# Tuning a minibinder against HesB

The target is HesB, an iron-sulfur cluster assembly protein from Microbacteriaceae. Its site combines a helical face with exposed strand edges, met by a 64-residue binder with three strands and a helix.

Target sequence: MLTISENAATIIKGLVNQIELENDAGLRIGTKPDDAKGLGLAIAPAPNEGDQVVERDGSRVFLDPAAAPELTDKELDALIDGDTFRFSLRTRS

Starting binder: DYFIVPARKYQFLVTIEYGGGDDDDDPDTPNIYVKPVGSEETHRMMRRLYRRLRKEDPKLLAPQ

Computed backbone of the complex, before any changes:
């Protein structure tokens, strides 16, 4: 099951709040519409039907059923890099 | 490889980069960059968020 780092949780909560989405909102990881091998990322007000929901400290990440199997051994981490959020999917040790 | 993601009245550019390996067995992790695009309102919103997070939790900043 994907895990969420402390930093990623803080950034996701901050982003959802700053955009003025409700507390049910989260970061959605899925496949791209035109490339099933590529990952996509969106900010969603709620999970899609069938999404896996992972929570940490009030942050939520929604996993597209097609993407979820590839993320079971990963951790979602995040940092602020200039004017950019940099999210990483790291293999857990 | 990039695409535009809307969220409420804001728009973000999402760029996905994999690390240095091209090998199918490579354990390199993808990096996913999210930054504001499309309007000054989105840029101002993100700048305020960045400033608040930096002040409240400076460990979030990428190392120089």

All structures and outcomes here come from computer prediction, not from experiments. Each trial makes two swaps in the baseline, the best design so far. Residues are the binder's unless marked as the target's.

## Trial 1

Gly21Thr changes a loop residue with no lasting contact, and Pro30Ile replaces a third-strand proline paired with target Leu89. The modelled interface improves, and both swaps stay. Ile30 keeps the backbone hydrogen bond and also reaches target Leu39. Its branched, nonpolar side chain probably suits both the strand and these leucines.

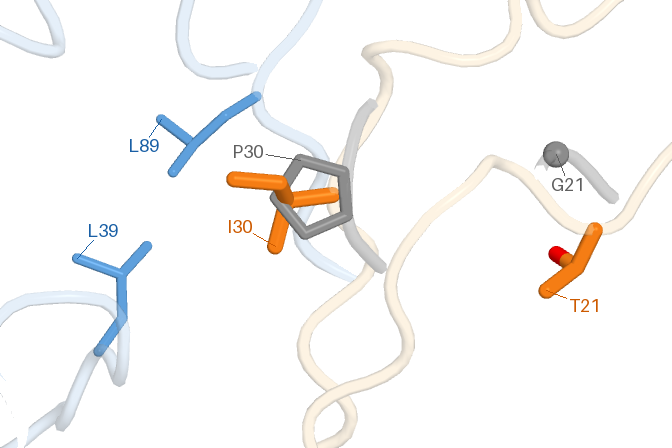
Pro30Ile and Gly21Thr with target Leu39 and Leu89, showing old side chains in gray, new ones in orange and target residues in blue. The close-ups each come from a single predicted structure, whose polar contacts are dashed; the text follows the consensus of the predictions, so the two can differ.

## Trial 2

Phe12Tyr alters a second-strand ring touching target Leu15 and Ile43. Leu49Tyr enlarges a helix residue nestled among target Gly14, Leu15, Gln18 and Phe85. The variant comes out far behind in the prediction and is dropped. It cannot be placed reliably, though crowding or a buried hydroxyl could be responsible.

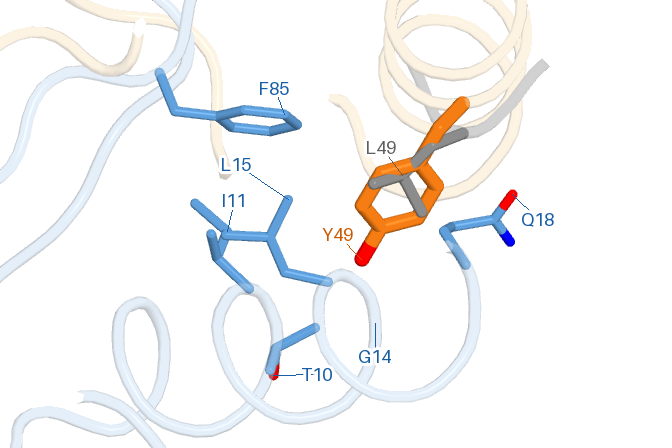
Leu49Tyr with target Gly14, Leu15, Gln18 and Phe85.

## Trial 3

Tyr18Gln replaces a second-strand residue hydrogen-bonded to the backbone of target Leu39, while Gln64Asn shortens the free terminal residue. This is a poorer predicted binder, so the baseline stands. Neither new residue holds a contact, and Ala7 and Phe12 leave target Ile43. Which swap is responsible is unclear.

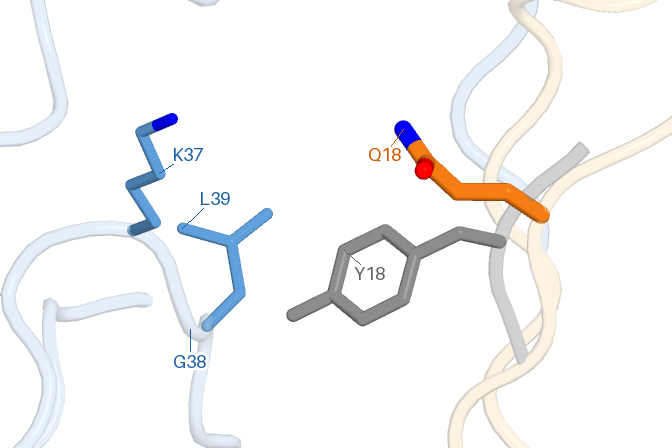
Tyr18Gln with target Lys37, Gly38 and Leu39.

## Trial 4

Asn31Tyr changes a third-strand residue grazing target Arg86, Phe87 and Ser88. Ala62Met changes a tail residue that touches target Leu79 and bonds to the backbone of target Ile80. The prediction is essentially unchanged, and neither is kept. Tyr31 rests on target Arg86 and Ser88 and hydrogen-bonds to target Arg90, but Met62 loses the backbone bond. Gain and loss may cancel.

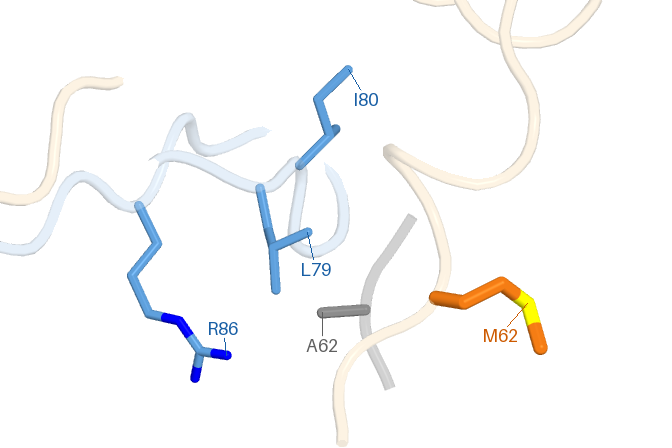
Ala62Met with target Leu79, Ile80 and Arg86.

## Trial 5

Asp25Glu lengthens a free loop residue, and Leu60Lys replaces a tail leucine lying against target Asn7, Ile11 and Ile80. The modelled interaction gets much weaker, and the pair is discarded. Lys60 keeps its backbone bond and hydrogen-bonds to target Asn7, but its side chain leaves both isoleucines. That greasy patch probably tolerates charge poorly.

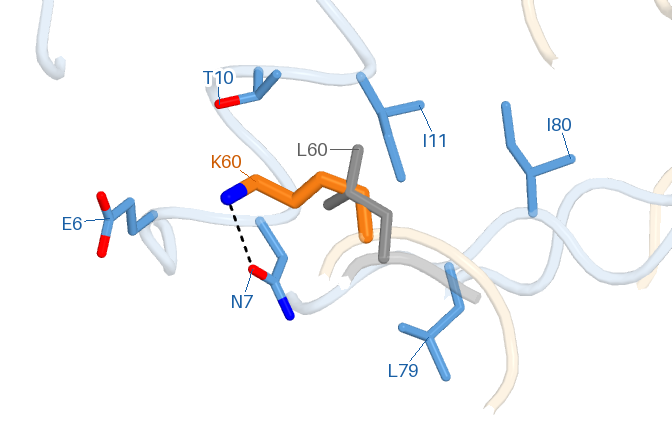
Leu60Lys with target Asn7, Thr10, Ile11 and Ile80.

## Trial 6

Tyr18Gln again removes the tyrosine bonded to target Leu39, now alongside Lys35Ala, which trims a third-strand residue touching target Thr84. The design comes out ahead in the prediction and becomes the baseline. Gln18 has no lasting contact, Ala35 still meets target Thr84, and Thr21 gains target Arg86. The contrast with trial 3 suggests that the partner swap matters, although the contacts do not show why.

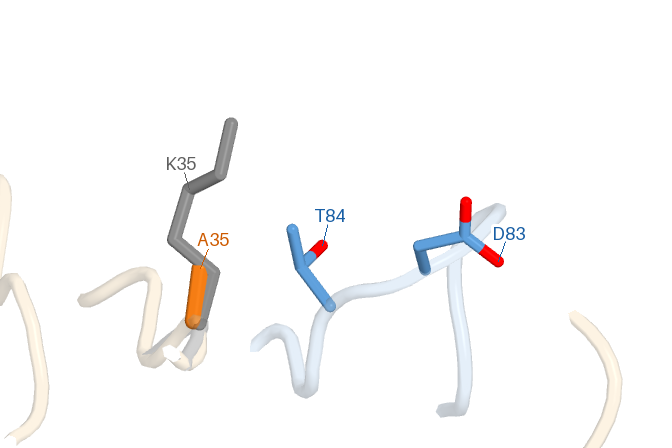
Lys35Ala with target Asp83 and Thr84.

## Trial 7

Tyr2Glu changes a first-strand residue with no steady partner. Tyr50Gln replaces a helix ring lying across target Ile80, Asp83, Thr84 and Phe85. The result is a better predicted binder, and both carry forward. Gln50 retains most of those contacts, including a hydrogen bond to the backbone of target Thr84. Asp1 gains a salt bridge to target Lys32, and Ala7 and Arg8 reach target Ile19, so the benefit may be indirect.

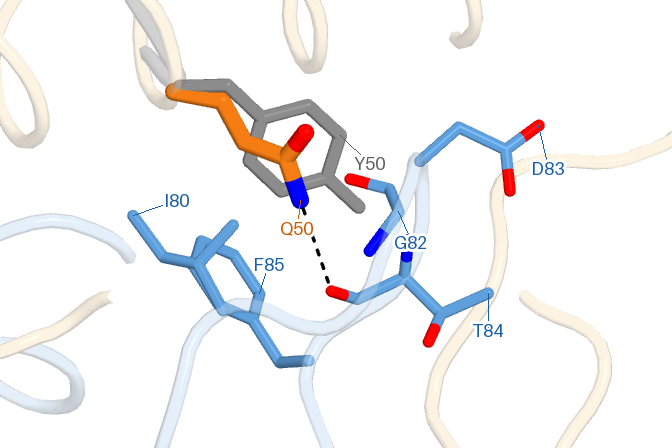
Tyr50Gln with target Ile80, Asp83, Thr84 and Phe85.

## Trial 8

In the helix, Leu49Asp replaces the leucine facing target Leu15 and Phe85, and Arg52Tyr replaces a hydrogen-bond partner of target Gln18. The modelled interface deteriorates sharply, so the baseline holds. No dependable arrangement emerges. Burying an acid is probably costly, and together with trial 2 this hints that the site prefers leucine, though neither trial isolates it.

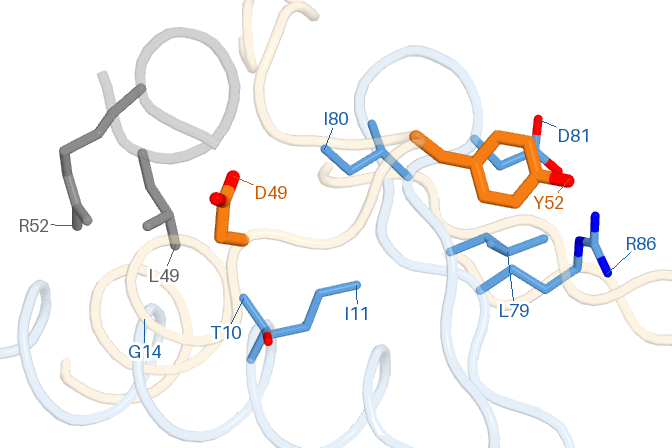
Leu49Asp and Arg52Tyr, with the variant laid onto the earlier design's pose, shown with target Thr10, Ile11, Gly14 and Ile80.

## Trial 9

Gln50Lys changes the glutamine bonded to target Thr84, and Leu61Lys changes a tail leucine touching target Ile80. The variant falls behind in the prediction and is set aside. Lys50 forms a salt bridge with target Asp83, while Lys61 only skims the surface. An exposed charge pair may not repay lost nonpolar contact.

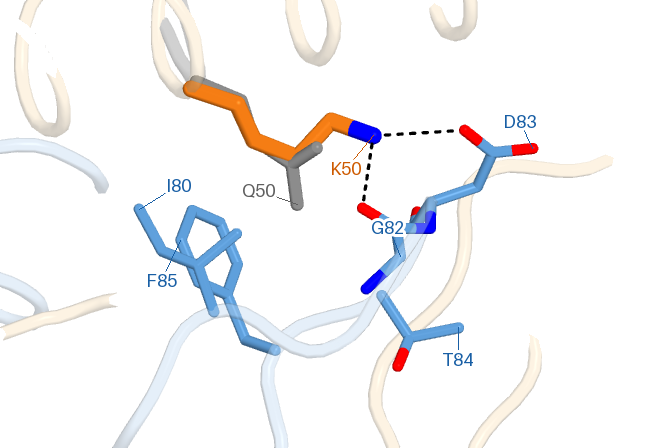
Gln50Lys with target Ile80, Gly82, Asp83 and Phe85.

## Trial 10

Ala7Trp enlarges a first-strand residue touching target Ile19 and Ile43, and Thr29Asp alters a loop residue beside target Arg90. Predicted binding is much poorer, and neither stays. Asp29 keeps its neighbor, and Trp7 adds target Leu21 and a hydrogen bond to the backbone of target Ile43. However, Arg8 loses its salt bridge to target Glu20, perhaps displaced by the bulky ring.

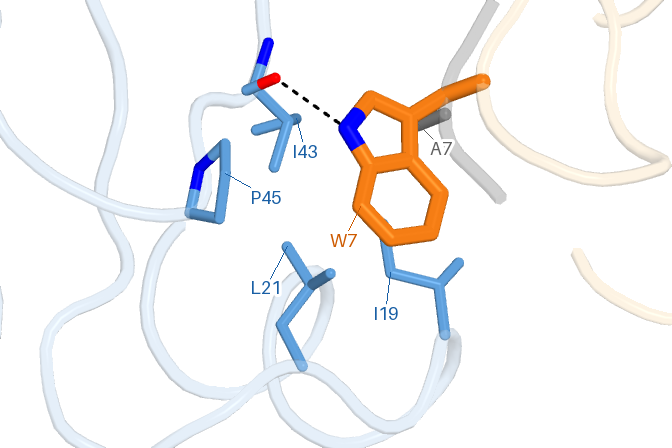
Ala7Trp with target Ile19, Leu21, Ile43 and Pro45.

## Trial 11

Val14Thr puts a hydroxyl where the second strand touches target Leu41, and Gln50His puts a ring where glutamine meets target Ile80, Asp83 and Phe85. The modelled interaction weakens greatly, and both are rejected. His50 preserves those contacts, but Thr14 loses its partner and several first-strand contacts vanish. Added polarity at position 14 may unsettle the sheet's fit.

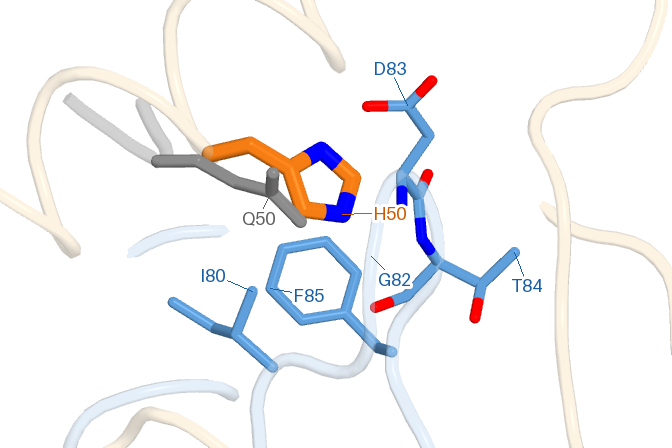
Gln50His with target Ile80, Asp83, Thr84 and Phe85.

## Trial 12

Asp22Pro changes a loop residue without a steady contact. Arg54Lys changes a helix residue that touches target Ile80 and hydrogen-bonds to the backbone of target Gly82. The modelled interaction gets stronger, making this the baseline. Lys54 keeps only the isoleucine contact, and Asn31 settles against target Arg86. The contacts explain little, though proline might usefully stiffen the loop.

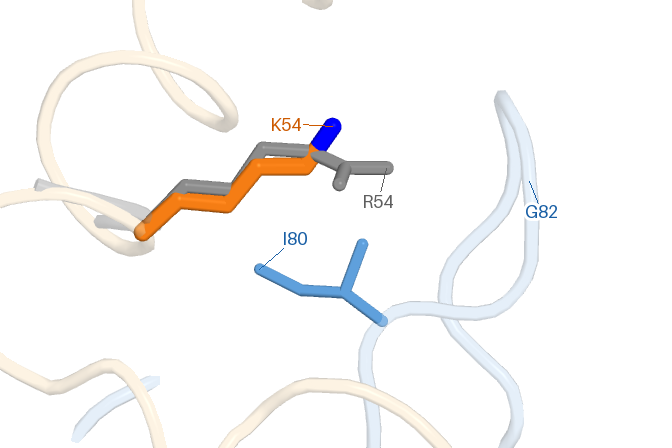
Arg54Lys with target Ile80 and Gly82.

## Trial 13

Tyr10Arg replaces a second-strand ring resting on target Ile19, and Gln50Val removes the amide bonded to target Thr84. This much poorer predicted binder is dropped. Arg10 disengages, and Val50 stays in contact without the hydrogen bond. Lost aromatic packing and valine's low helix propensity could both contribute.

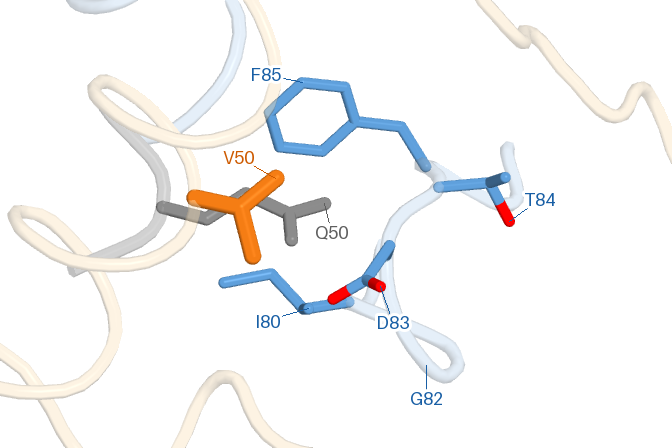
Gln50Val with target Ile80, Asp83, Thr84 and Phe85.

## Trial 14

Asn31Pro alters the strand residue touching target Arg86, and Asp57Leu alters a loop residue brushing target Thr10. The prediction puts the variant far behind, leaving the baseline in place. Its position on the target is uncertain. Proline lacks a backbone NH and may distort the strand that pairs with HesB.

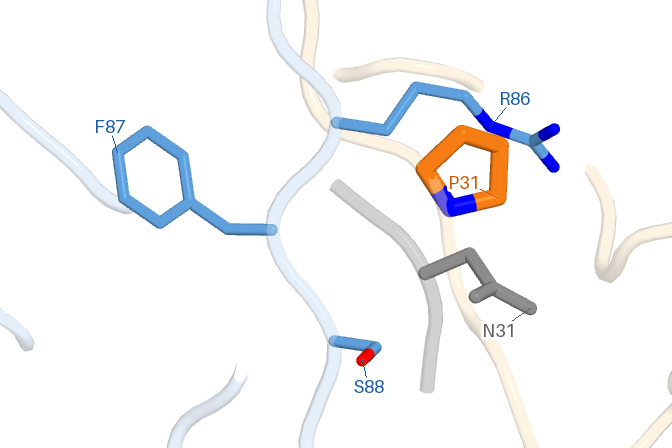
Asn31Pro with target Arg86, Phe87 and Ser88.

## Trial 15

Arg8Phe replaces the loop arginine salt-bridged to target Glu20, and Leu60Ile reshapes the side chain against target Asn7, Ile11 and Ile80. The modelled interface deteriorates, and neither is adopted. Ile60 retains leucine's contacts, whereas Phe8 only grazes target Ile19 and Glu20. Losing arginine's interactions is the likelier cause.

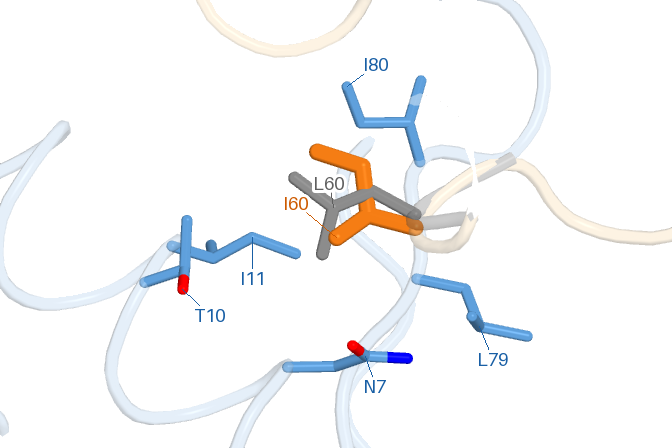
Leu60Ile with target Asn7, Ile11 and Ile80.

## Trial 16

Phe3Met replaces a first-strand ring against target Lys32 and Gly40. Lys59Met changes a tail residue loosely adjoining target Glu6, Asn7 and Leu79. The design comes out far behind in the prediction and is discarded. Met59 remains peripheral, Met3 holds no contact, and Asp1, Val5 and Ala7 lose partners. The ring may help seat the whole strand.

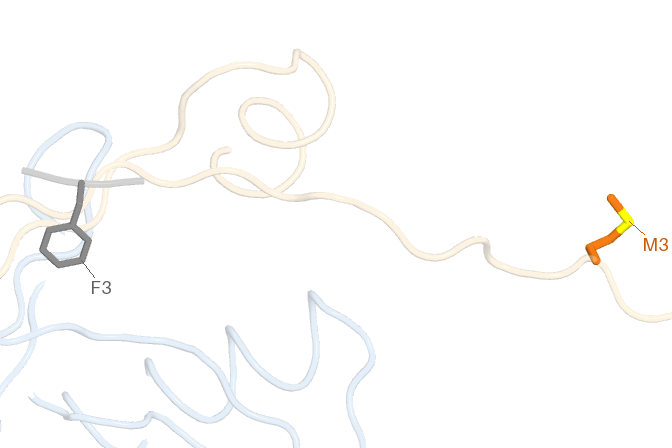
Phe3Met, with the old binder laid onto the new pose and no target residue close enough to draw.

## Trial 17

Ala7Ser adds a hydroxyl beside target Ile19, and Tyr33Trp enlarges a third-strand ring lying on target Arg86. The modelled interaction gets weaker, so the baseline remains. Trp33 gains a hydrogen bond to target Asp81, but Ser7 makes only slight contact, Phe3 changes partners and Val5 leaves target Ala42. A shifted first strand may outweigh the new bond.

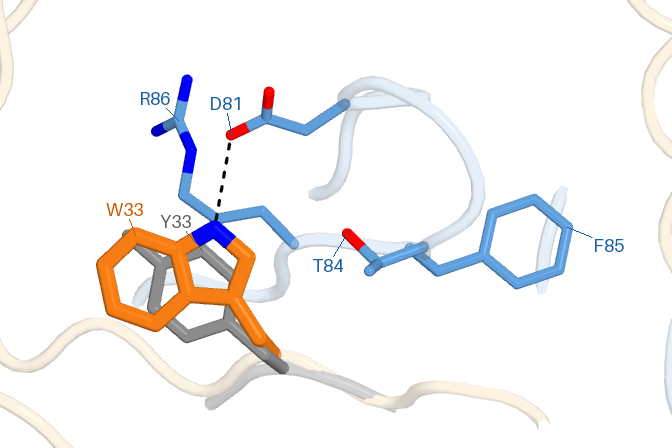
Tyr33Trp with target Asp81, Thr84, Phe85 and Arg86.

## What HesB wants from a binder

The best design comes from trial 12 and is a far better predicted binder than the start, with a confidently modelled interface. It carries Tyr2Glu, Tyr18Gln, Gly21Thr, Asp22Pro, Pro30Ile, Lys35Ala, Tyr50Gln and Arg54Lys.

Final binder: DEFIVPARKYQFLVTIEQGGTPDDDDPDTINIYVAPVGSEETHRMMRRLQRRLKKEDPKLLAPQ

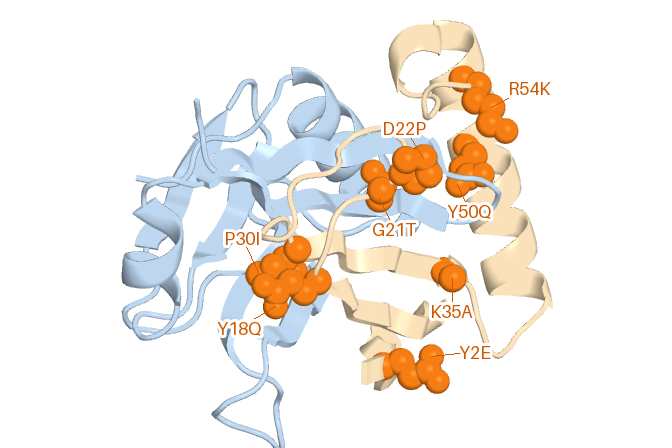
The final complex, with the target pale blue, the binder pale orange and side chains that differ from the start as orange spheres.

Because swaps come in pairs, preferences at single positions are inferences. The predictions favor an intact third strand, with Ile30, Ile32 and Val34 pairing their backbones with target Leu89, Phe87 and Phe85. They favor aliphatic side chains at Val14 against target Leu41, Leu49 against target Leu15 and Phe85, and Leu60 and Leu61 around target Ile80. They also favor aromatic rings at positions 3, 10 and 12, a small nonpolar residue at 7, Arg8 facing target Glu20, and Gln50 bonding to the target's backbone.

The predictions disfavor charges or hydroxyls at the nonpolar anchors, extra bulk at positions 7 and 49, and proline at 31. In these models, a new contact seldom pays when an established one is lost along the way.